# Nanobody mutants against a DUF3717 domain-containing protein

The target, a DUF3717 domain-containing protein from Burkholderiales: MDITLSELEEAINYWRSLRPSRGEERALSPEVDALATVYAMMIFKQEKTIPMEQIDHTSQQLLESWRNKGN

The starting nanobody, numbered sequentially along its chain: QVQLVESGGGLVQAGGSLRLSCAASRRLEDDVIMAWFRQAPGKEREFVAKINRSGGSTTYGDSVKGRFTISRDNAEYLVYLQMDSLKPEDTAVYYCAAVALTFGGKKIVTSDYWGQGTQVTVSS

Predicted structure:
Amino acid sequence: MDITLSELEEAINYWRSLRPSRGEERALSPEVDALATVYAMMIFKQEKTIPMEQIDHTSQQLLESWRNKGN
Amino acid sequence: QVQLVESGGGLVQAGGSLRLSCAASRRLEDDVIMAWFRQAPGKEREFVAKINRSGGSTTYGDSVKGRFTISRDNAEYLVYLQMDSLKPEDTAVYYCAAVALTFGGKKIVTSDYWGQGTQVTVSS
Repeated sequence: MDITLSELEEAINYWRSLRPSRGEERALSPEVDALATVYAMMIFKQEKTIPMEQIDHTSQQLLESWRNKGN
Repeated sequence: QVQLVESGGGLVQAGGSLRLSCAASRRLEDDVIMAWFRQAPGKEREFVAKINRSGGSTTYGDSVKGRFTISRDNAEYLVYLQMDSLKPEDTAVYYCAAVALTFGGKKIVTSDYWGQGTQVTVSS
């Protein structure tokens, strides 16, 4: 199962609403940071999709939770 | 417009060390992932290392794990690549790169930036 940049953007926005940035530096929450890293690597490599199994375990769980948010 | 400028490249003997620096022309205030890539003659560009804005999340390419260290100075908008135990196969042009993510609404606005590169040559 592949994830797109658009889906990843939606997941990032979902987790940003639940885990807002904080502190003096406005540091991203660990959840948002994990997903933003996947997003950035896709930009660097000019990839529009990535297989879910190539994503780190933490980010996979965050994406699965996002996809199931309307259950 | 942001410009990235690499420095610290040069000629070094195998087993030696170099430290590369990457400076941004202005403060990158959005959430930024900084990275190093390299390209040897006749090869495709290869991922070397990345670091997030906070400095707490780093990832390395398999060929450099344990030998290279990426770090950043948050106050100075500087990213470093410490390269130890250098091998002739590390010879390449090293590029600094950044992706800035702006979370100003429901859309994530992205900008990517690339430096012009700095040559690293490792002799036997």

Every structure and verdict on binding here is a computed prediction, not an experimental measurement.

## Mutant 1

With the starting nanobody as the template, what do N52F and R53Q in CDR2 and L101Y and G105S in CDR3 do?

Result: The set is predicted to be neutral, so the template stays. Tyr101 adds hydrogen bonds to the backbone of target Ala36 and Ala40. Phe52 reaches target Leu28 but cannot keep asparagine's hydrogen bond to target Asp33, and Gln53 loses arginine's bond to the target's Glu25 backbone. Ser105 stays marginal, while a backbone bond to target Arg16 moves from binder Phe103 to Gly104. Gains and losses may cancel.

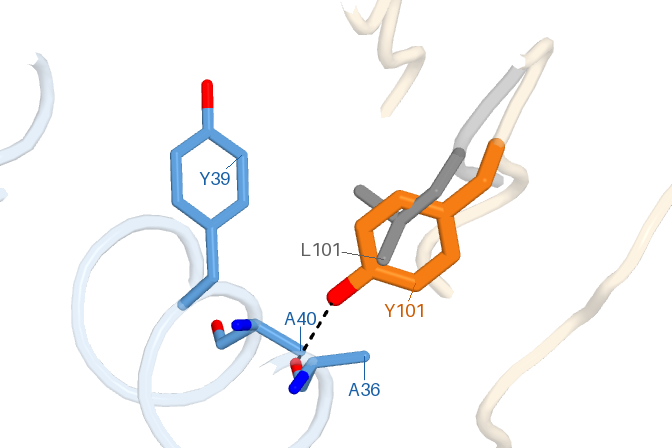
L101Y beside target Ala36, Tyr39 and Ala40, with the old side chain gray, the new one orange and target residues blue. These views use one predicted model apiece and draw its polar contacts as dashes; the description keeps to bonds found in a majority of the models.

## Mutant 2

How does the template respond to A97T and T110S in CDR3?

Result: The predicted effect is neutral, and neither mutation is kept. Thr97 meets target Phe44 just as alanine does. Ser110, lacking threonine's methyl group, trades a firm contact with target Tyr39 for a light brush against Tyr39 and Ile43, apparently at little cost.

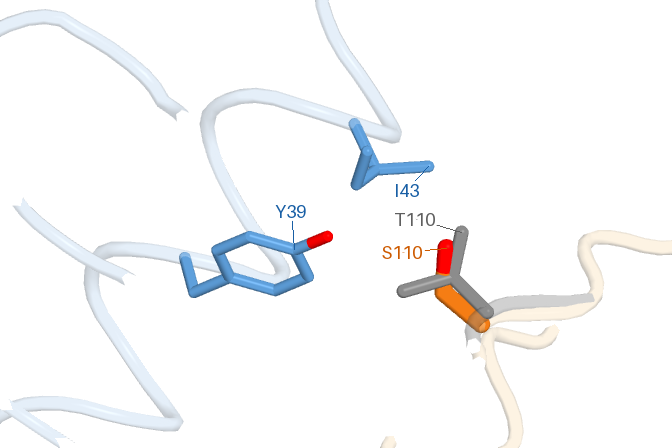
T110S with target Tyr39 and Ile43.

## Mutant 3

What follows from S57N in CDR2 and K107R in CDR3?

Result: This pair is predicted to be neutral and is set aside. Arg107 forms a salt bridge with target Glu9, which lysine only grazes, while Asn57 stays at the fringe near target Asp33 and Thr37. Charge pairs often gain little when water competes for them, which may apply here.

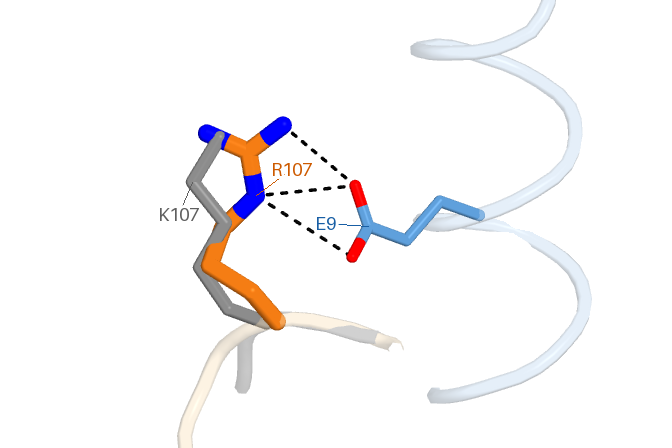
K107R with target Glu9.

## Mutant 4

How do S57T in CDR2 and G105H in CDR3 compare with the template?

Result: They are neutral in the prediction, leaving the template unchanged. Thr57, like serine, only skims target Asp33. His105 loses glycine's faint contact with target Asn13 and Arg16, and binder Phe103 loses its backbone hydrogen bond to Arg16, which suggests that bond is dispensable.

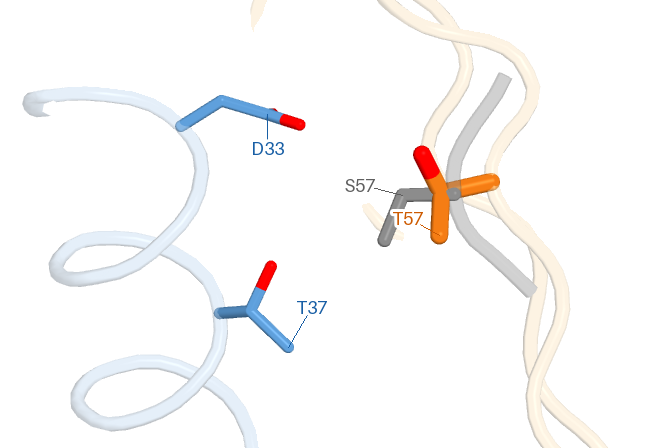
S57T near target Asp33 and Thr37.

## Mutant 5

What happens with F103W and K107N in CDR3?

Result: The mutant is predicted to be neutral and is not adopted. Trp103 still lies against target Ile12 and Arg16 but gives up Leu28 and the backbone bond to Arg16. Marginal position 107 now brushes target Asn13 instead of Glu9, and binder Ile108 loses its backbone bond to Glu9. The larger ring may compensate, though the contacts do not show how.

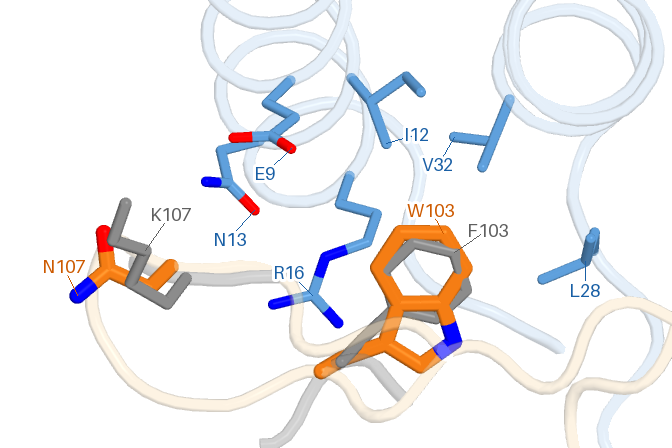
F103W and K107N among target Glu9, Ile12, Asn13, Arg16 and Leu28.

## Mutant 6

What is the effect of I33T in CDR1 with D112N in CDR3?

Result: The mutant is a poorer predicted binder and is dropped. In the template, Ile33 covers target Ala40 and Phe44, and Asp112 rests against target Ile43. The mutant cannot be placed reliably on the target, so its contacts are unknown. A smaller, polar threonine plausibly suits that hydrophobic patch less well, but either mutation could be responsible.

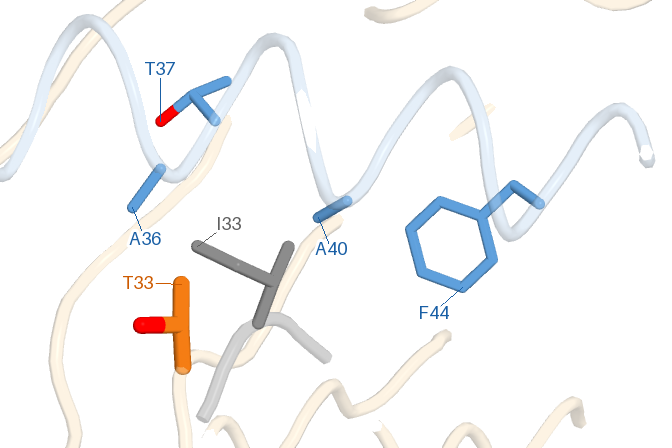
I33T near target Ala36, Thr37, Ala40 and Phe44.

## Mutant 7

How does the nanobody fare with T110S and D112L in CDR3?

Result: The pair is predicted to be beneficial, and this mutant becomes the template. Leu112 contacts both Ile43 and Phe44 of the target, where aspartate reaches only Ile43. Ser110 again loosens the contact with target Tyr39. Since T110S is part of a neutral pair in mutant 2, the likelier source of the gain is replacing a charge with a hydrocarbon beside hydrophobic target residues.

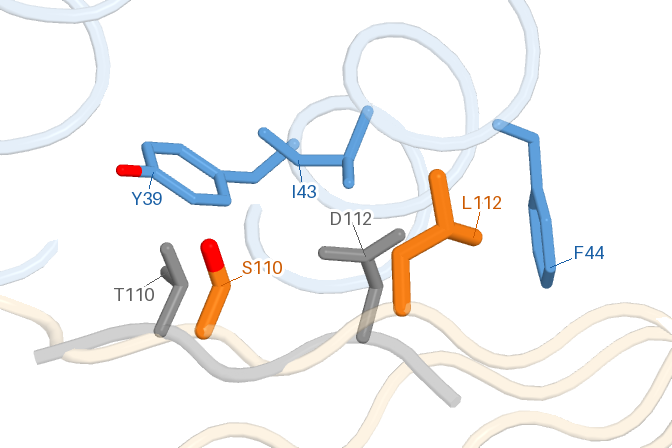
D112L and T110S with target Tyr39, Ile43 and Phe44.

## Mutant 8

What comes of D31Y in CDR1 together with L101I, K106G and S110Y in CDR3?

Result: A better predicted binder emerges and takes over as the template. Where Asp31 only grazes target Leu28, Tyr31 leans on it and hydrogen-bonds to target Asp33. Tyr110 turns serine's faint contacts with target Tyr39 and Ile43 into firm ones. Ile101 keeps target Tyr39 but loses Ala36, and Gly106 preserves the backbone bond to target Asn13. Binder Ile108 gains contact with Asn13 but loses its backbone bond to target Glu9. The tyrosines probably help by covering more surface, though neither is tested alone.

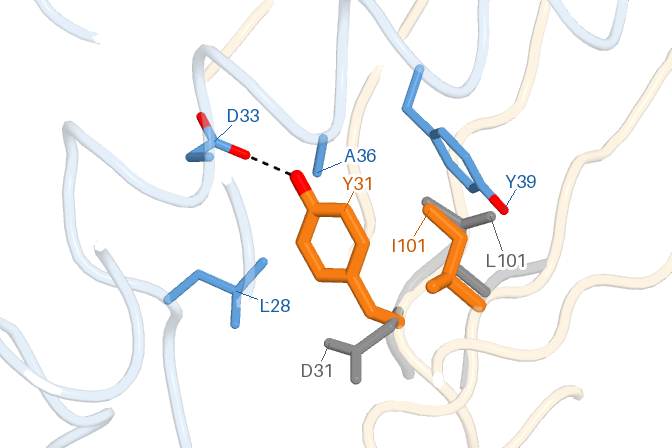
D31Y and L101I with target Leu28, Asp33, Ala36 and Tyr39.

## Mutant 9

What do A35M in CDR1 and A97W, F103L and L112S in CDR3 do?

Result: They are predicted to be strongly deleterious and are discarded. Met35 contacts target Met41 instead of Phe44. Trp97 spreads over target Ala40, Ile43 and Phe44, while binder Val99 loses Ile43 and Phe44 and binder Ile33 loses Ala40, suggesting that the added bulk crowds out neighbours. Ser112 lets go of the target entirely. Leu103 gains a backbone bond to target Arg16 but loses Ile12. The blame cannot be divided.

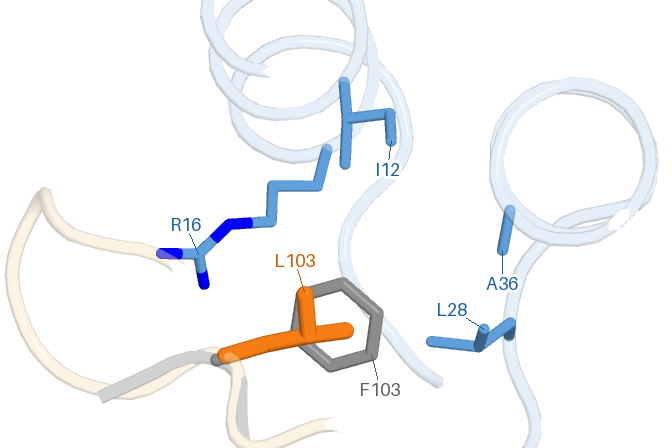
F103L with target Ile12, Arg16, Leu28 and Ala36.

## Mutant 10

What is the outcome of S57I in CDR2 with Y110R in CDR3?

Result: The combination is predicted to be deleterious, so the template stands. Arg110 keeps tyrosine's contacts with target Tyr39 and Ile43, adding a hydrogen bond to Tyr39 and a salt bridge to target Glu9. Binder Tyr31 gains contact with target Asp33 and Ala36, and Ile57 remains peripheral. These contacts do not explain the decline, although partly burying a charge could be costly.

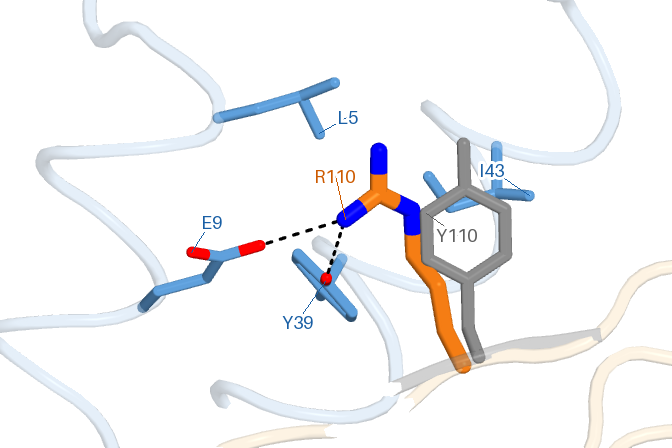
Y110R with target Glu9, Tyr39 and Ile43.

## Mutant 11

How do the adjacent CDR3 mutations A98K and V99W play out?

Result: This is a much poorer predicted binder, and it is rejected. In the template, Val99 nestles against target Ala40, Ile43 and Phe44, with Ala98 just brushing Phe44. No dependable arrangement emerges for the mutant complex. Tryptophan may be too large for valine's place, and lysine may put a charge near a hydrophobic surface.

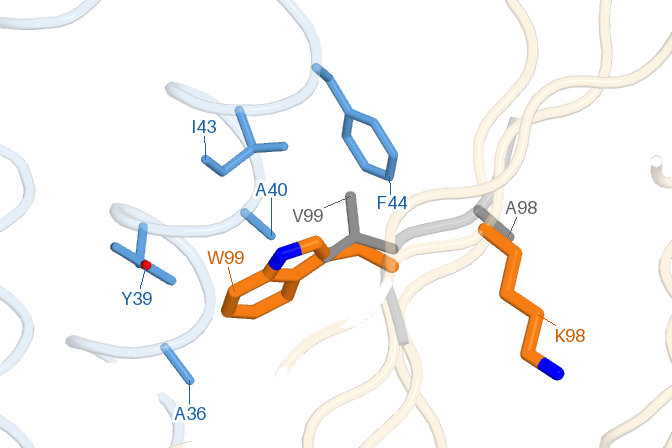
V99W and A98K near target Ala40, Ile43 and Phe44.

## Mutant 12

What happens when CDR3 takes V99I and F103I?

Result: The predicted effect is deleterious, and neither is retained. Ile99 reaches the same target residues as valine, but binder Ile33 loses target Ala40 and binder Ile101 loses target Tyr39, hinting that even an extra carbon disturbs the fit. Ile103 keeps target Ile12 and Arg16 but not Leu28. Mutant 5 tolerates losing Leu28, so the missing aromatic ring may matter more.

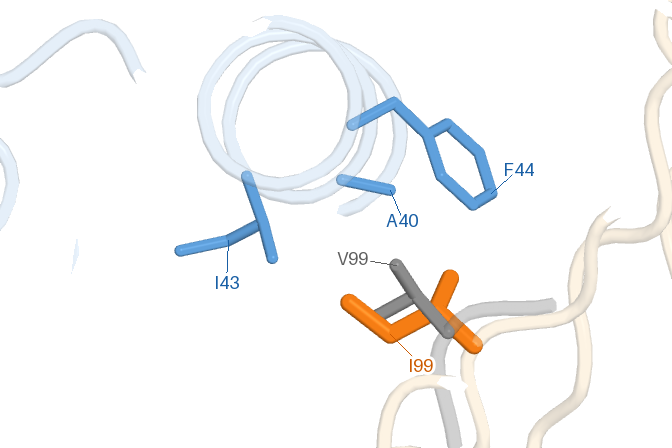
V99I with target Ala40, Ile43 and Phe44.

## Mutant 13

What do G106N and I108V in CDR3 bring?

Result: The mutant is a better predicted binder and becomes the template. Asn106 makes the same backbone bond to target Asn13 as glycine. The smaller Val108 keeps target Glu9, Ile12 and Tyr39 but releases Asn13, and binder Lys50 eases off target Thr37. No new contact accounts for the gain, which might reflect a more comfortable loop shape.

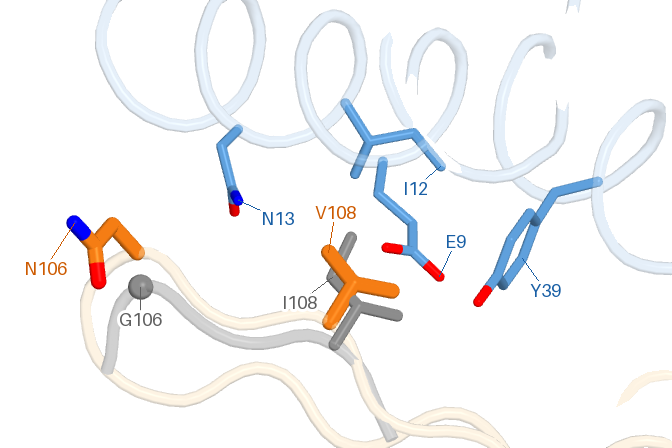
I108V and G106N with target Glu9, Ile12, Asn13 and Tyr39.

## Mutant 14

What results from Y31I in CDR1, K50L in CDR2, and A97Y and K107Y in CDR3?

Result: Together they are predicted to be deleterious and are not carried forward. Ile31 loses tyrosine's hold on target Leu28 and Asp33. Leu50 settles against target Met41 and Phe44, Tyr97 keeps Phe44, and Tyr107 stays marginal. The nanobody shifts, gaining some hydrophobic contacts, but binder Asn52 loses its hydrogen bond to target Asp33, binder Val99 loses target Ile43, and binder Phe47 swaps Met41 for Phe44. Bulk near Phe44 may drive the shift.

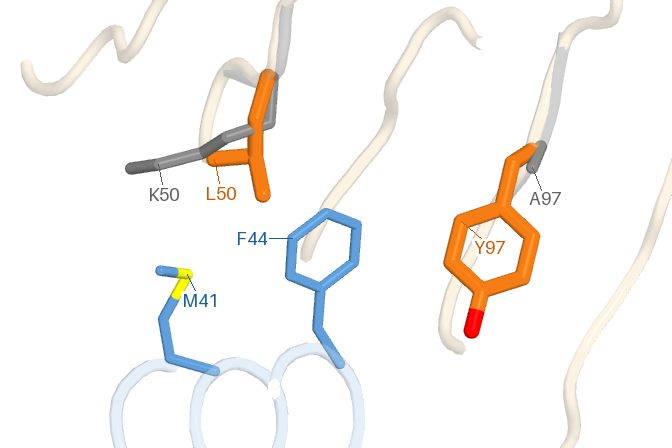
K50L and A97Y with target Met41 and Phe44, the old binder overlaid on the new pose.

## Mutant 15

How does the template take F103Y and K107T in CDR3?

Result: The mutant is a poorer predicted binder, so the template remains. Tyr103 retains target Ile12 and Arg16 but loses Leu28, while Thr107, like lysine, only skims target Asn13. The added hydroxyl may sit badly in a largely nonpolar site, though it is not tested alone.

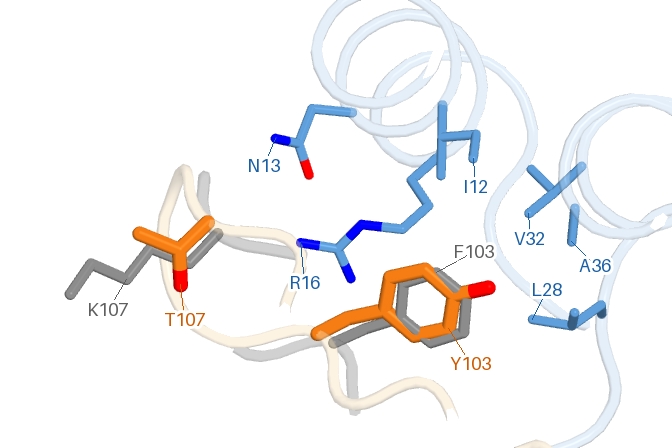
F103Y and K107T with target Ile12, Asn13, Arg16 and Leu28.

## Mutant 16

What do K50R in CDR2 and V99T, F103Y and Y110H in CDR3 do?

Result: This set is predicted to be deleterious and is left behind. Arg50 firms up lysine's light contacts with target Thr37 and Met41, and binder Phe37 gains target Lys45. His110 keeps target Tyr39 and Ile43, adding a hydrogen bond to Tyr39. Thr99, however, loses Ile43 and brings a hydroxyl to the hydrophobic patch. Tyr103 keeps target Leu28 this time, so any penalty from that tyrosine is unlikely to stem from Leu28 alone.

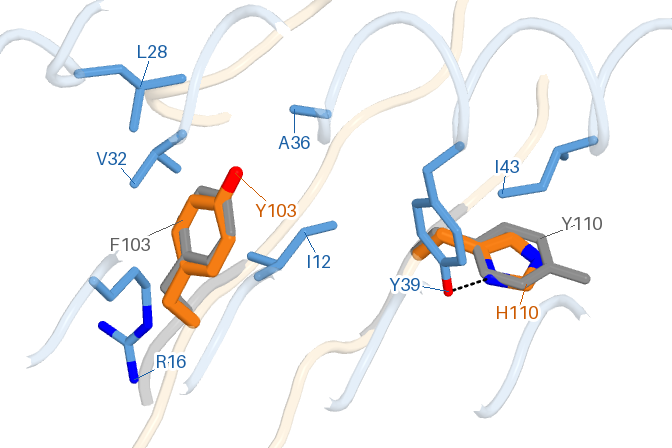
F103Y and Y110H with target Ile12, Arg16, Leu28, Tyr39 and Ile43.

## Mutant 17

What is the effect of Y31H and I33M in CDR1?

Result: A poorer predicted binder results, and the template is kept. His31 still contacts target Leu28 but lacks tyrosine's hydrogen bond to target Asp33, perhaps because it is shorter. Met33 meets target Thr37, Ala40 and Phe44 as isoleucine does, though its flexible chain may fit less snugly.

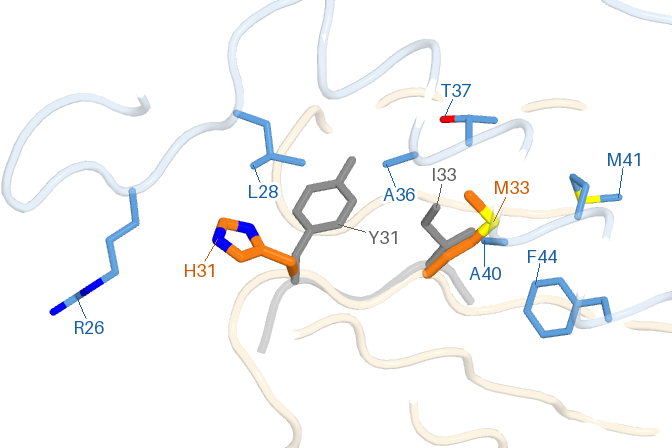
I33M and Y31H with target Leu28, Thr37, Ala40 and Phe44.

## What the target wants

The best design overall is mutant 13: QVQLVESGGGLVQAGGSLRLSCAASRRLEDYVIMAWFRQAPGKEREFVAKINRSGGSTTYGDSVKGRFTISRDNAEYLVYLQMDSLKPEDTAVYYCAAVAITFGGNKVVYSLYWGQGTQVTVSS

It differs from the start by D31Y, L101I, K106N, I108V, T110Y and D112L. It is a far better predicted binder, with a moderately confident modelled interface.

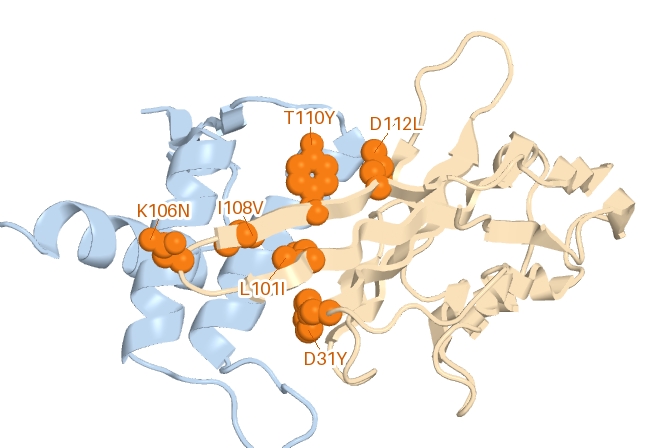
The final complex, with the target pale blue, the binder pale orange and side chains that differ from the start as orange spheres.

The predictions favor close hydrophobic cover of the target's helical Ala40, Ile43 and Phe44. The binder supplies this through Ile33, small residues at 35 and 97, a compact Val99 and a nonpolar Leu112, while its framework Phe37 and Trp114 also meet target Phe44 and its Phe47 meets target Met41.

Around that patch, they favor binder Ile101, Val108 and an aromatic Tyr110 against target Tyr39, and binder Phe103 against target Ile12, Arg16 and Leu28. The favored polar anchors are binder Tyr31 and Asn52, hydrogen-bonded to target Asp33, and the binder backbone at 105 and 106, bonded to target Arg16 and Asn13. Binder positions 57 and 107 are peripheral and show no predicted gain when varied.

Although mutations are always tested in groups, the predictions argue against bulky residues at binder positions 35, 97 and 99, polar ones at 33, 99 and 112, and replacing Tyr31, Phe103 or Tyr110. Salt bridges to target Glu9 bring no predicted improvement in the mutants that form them.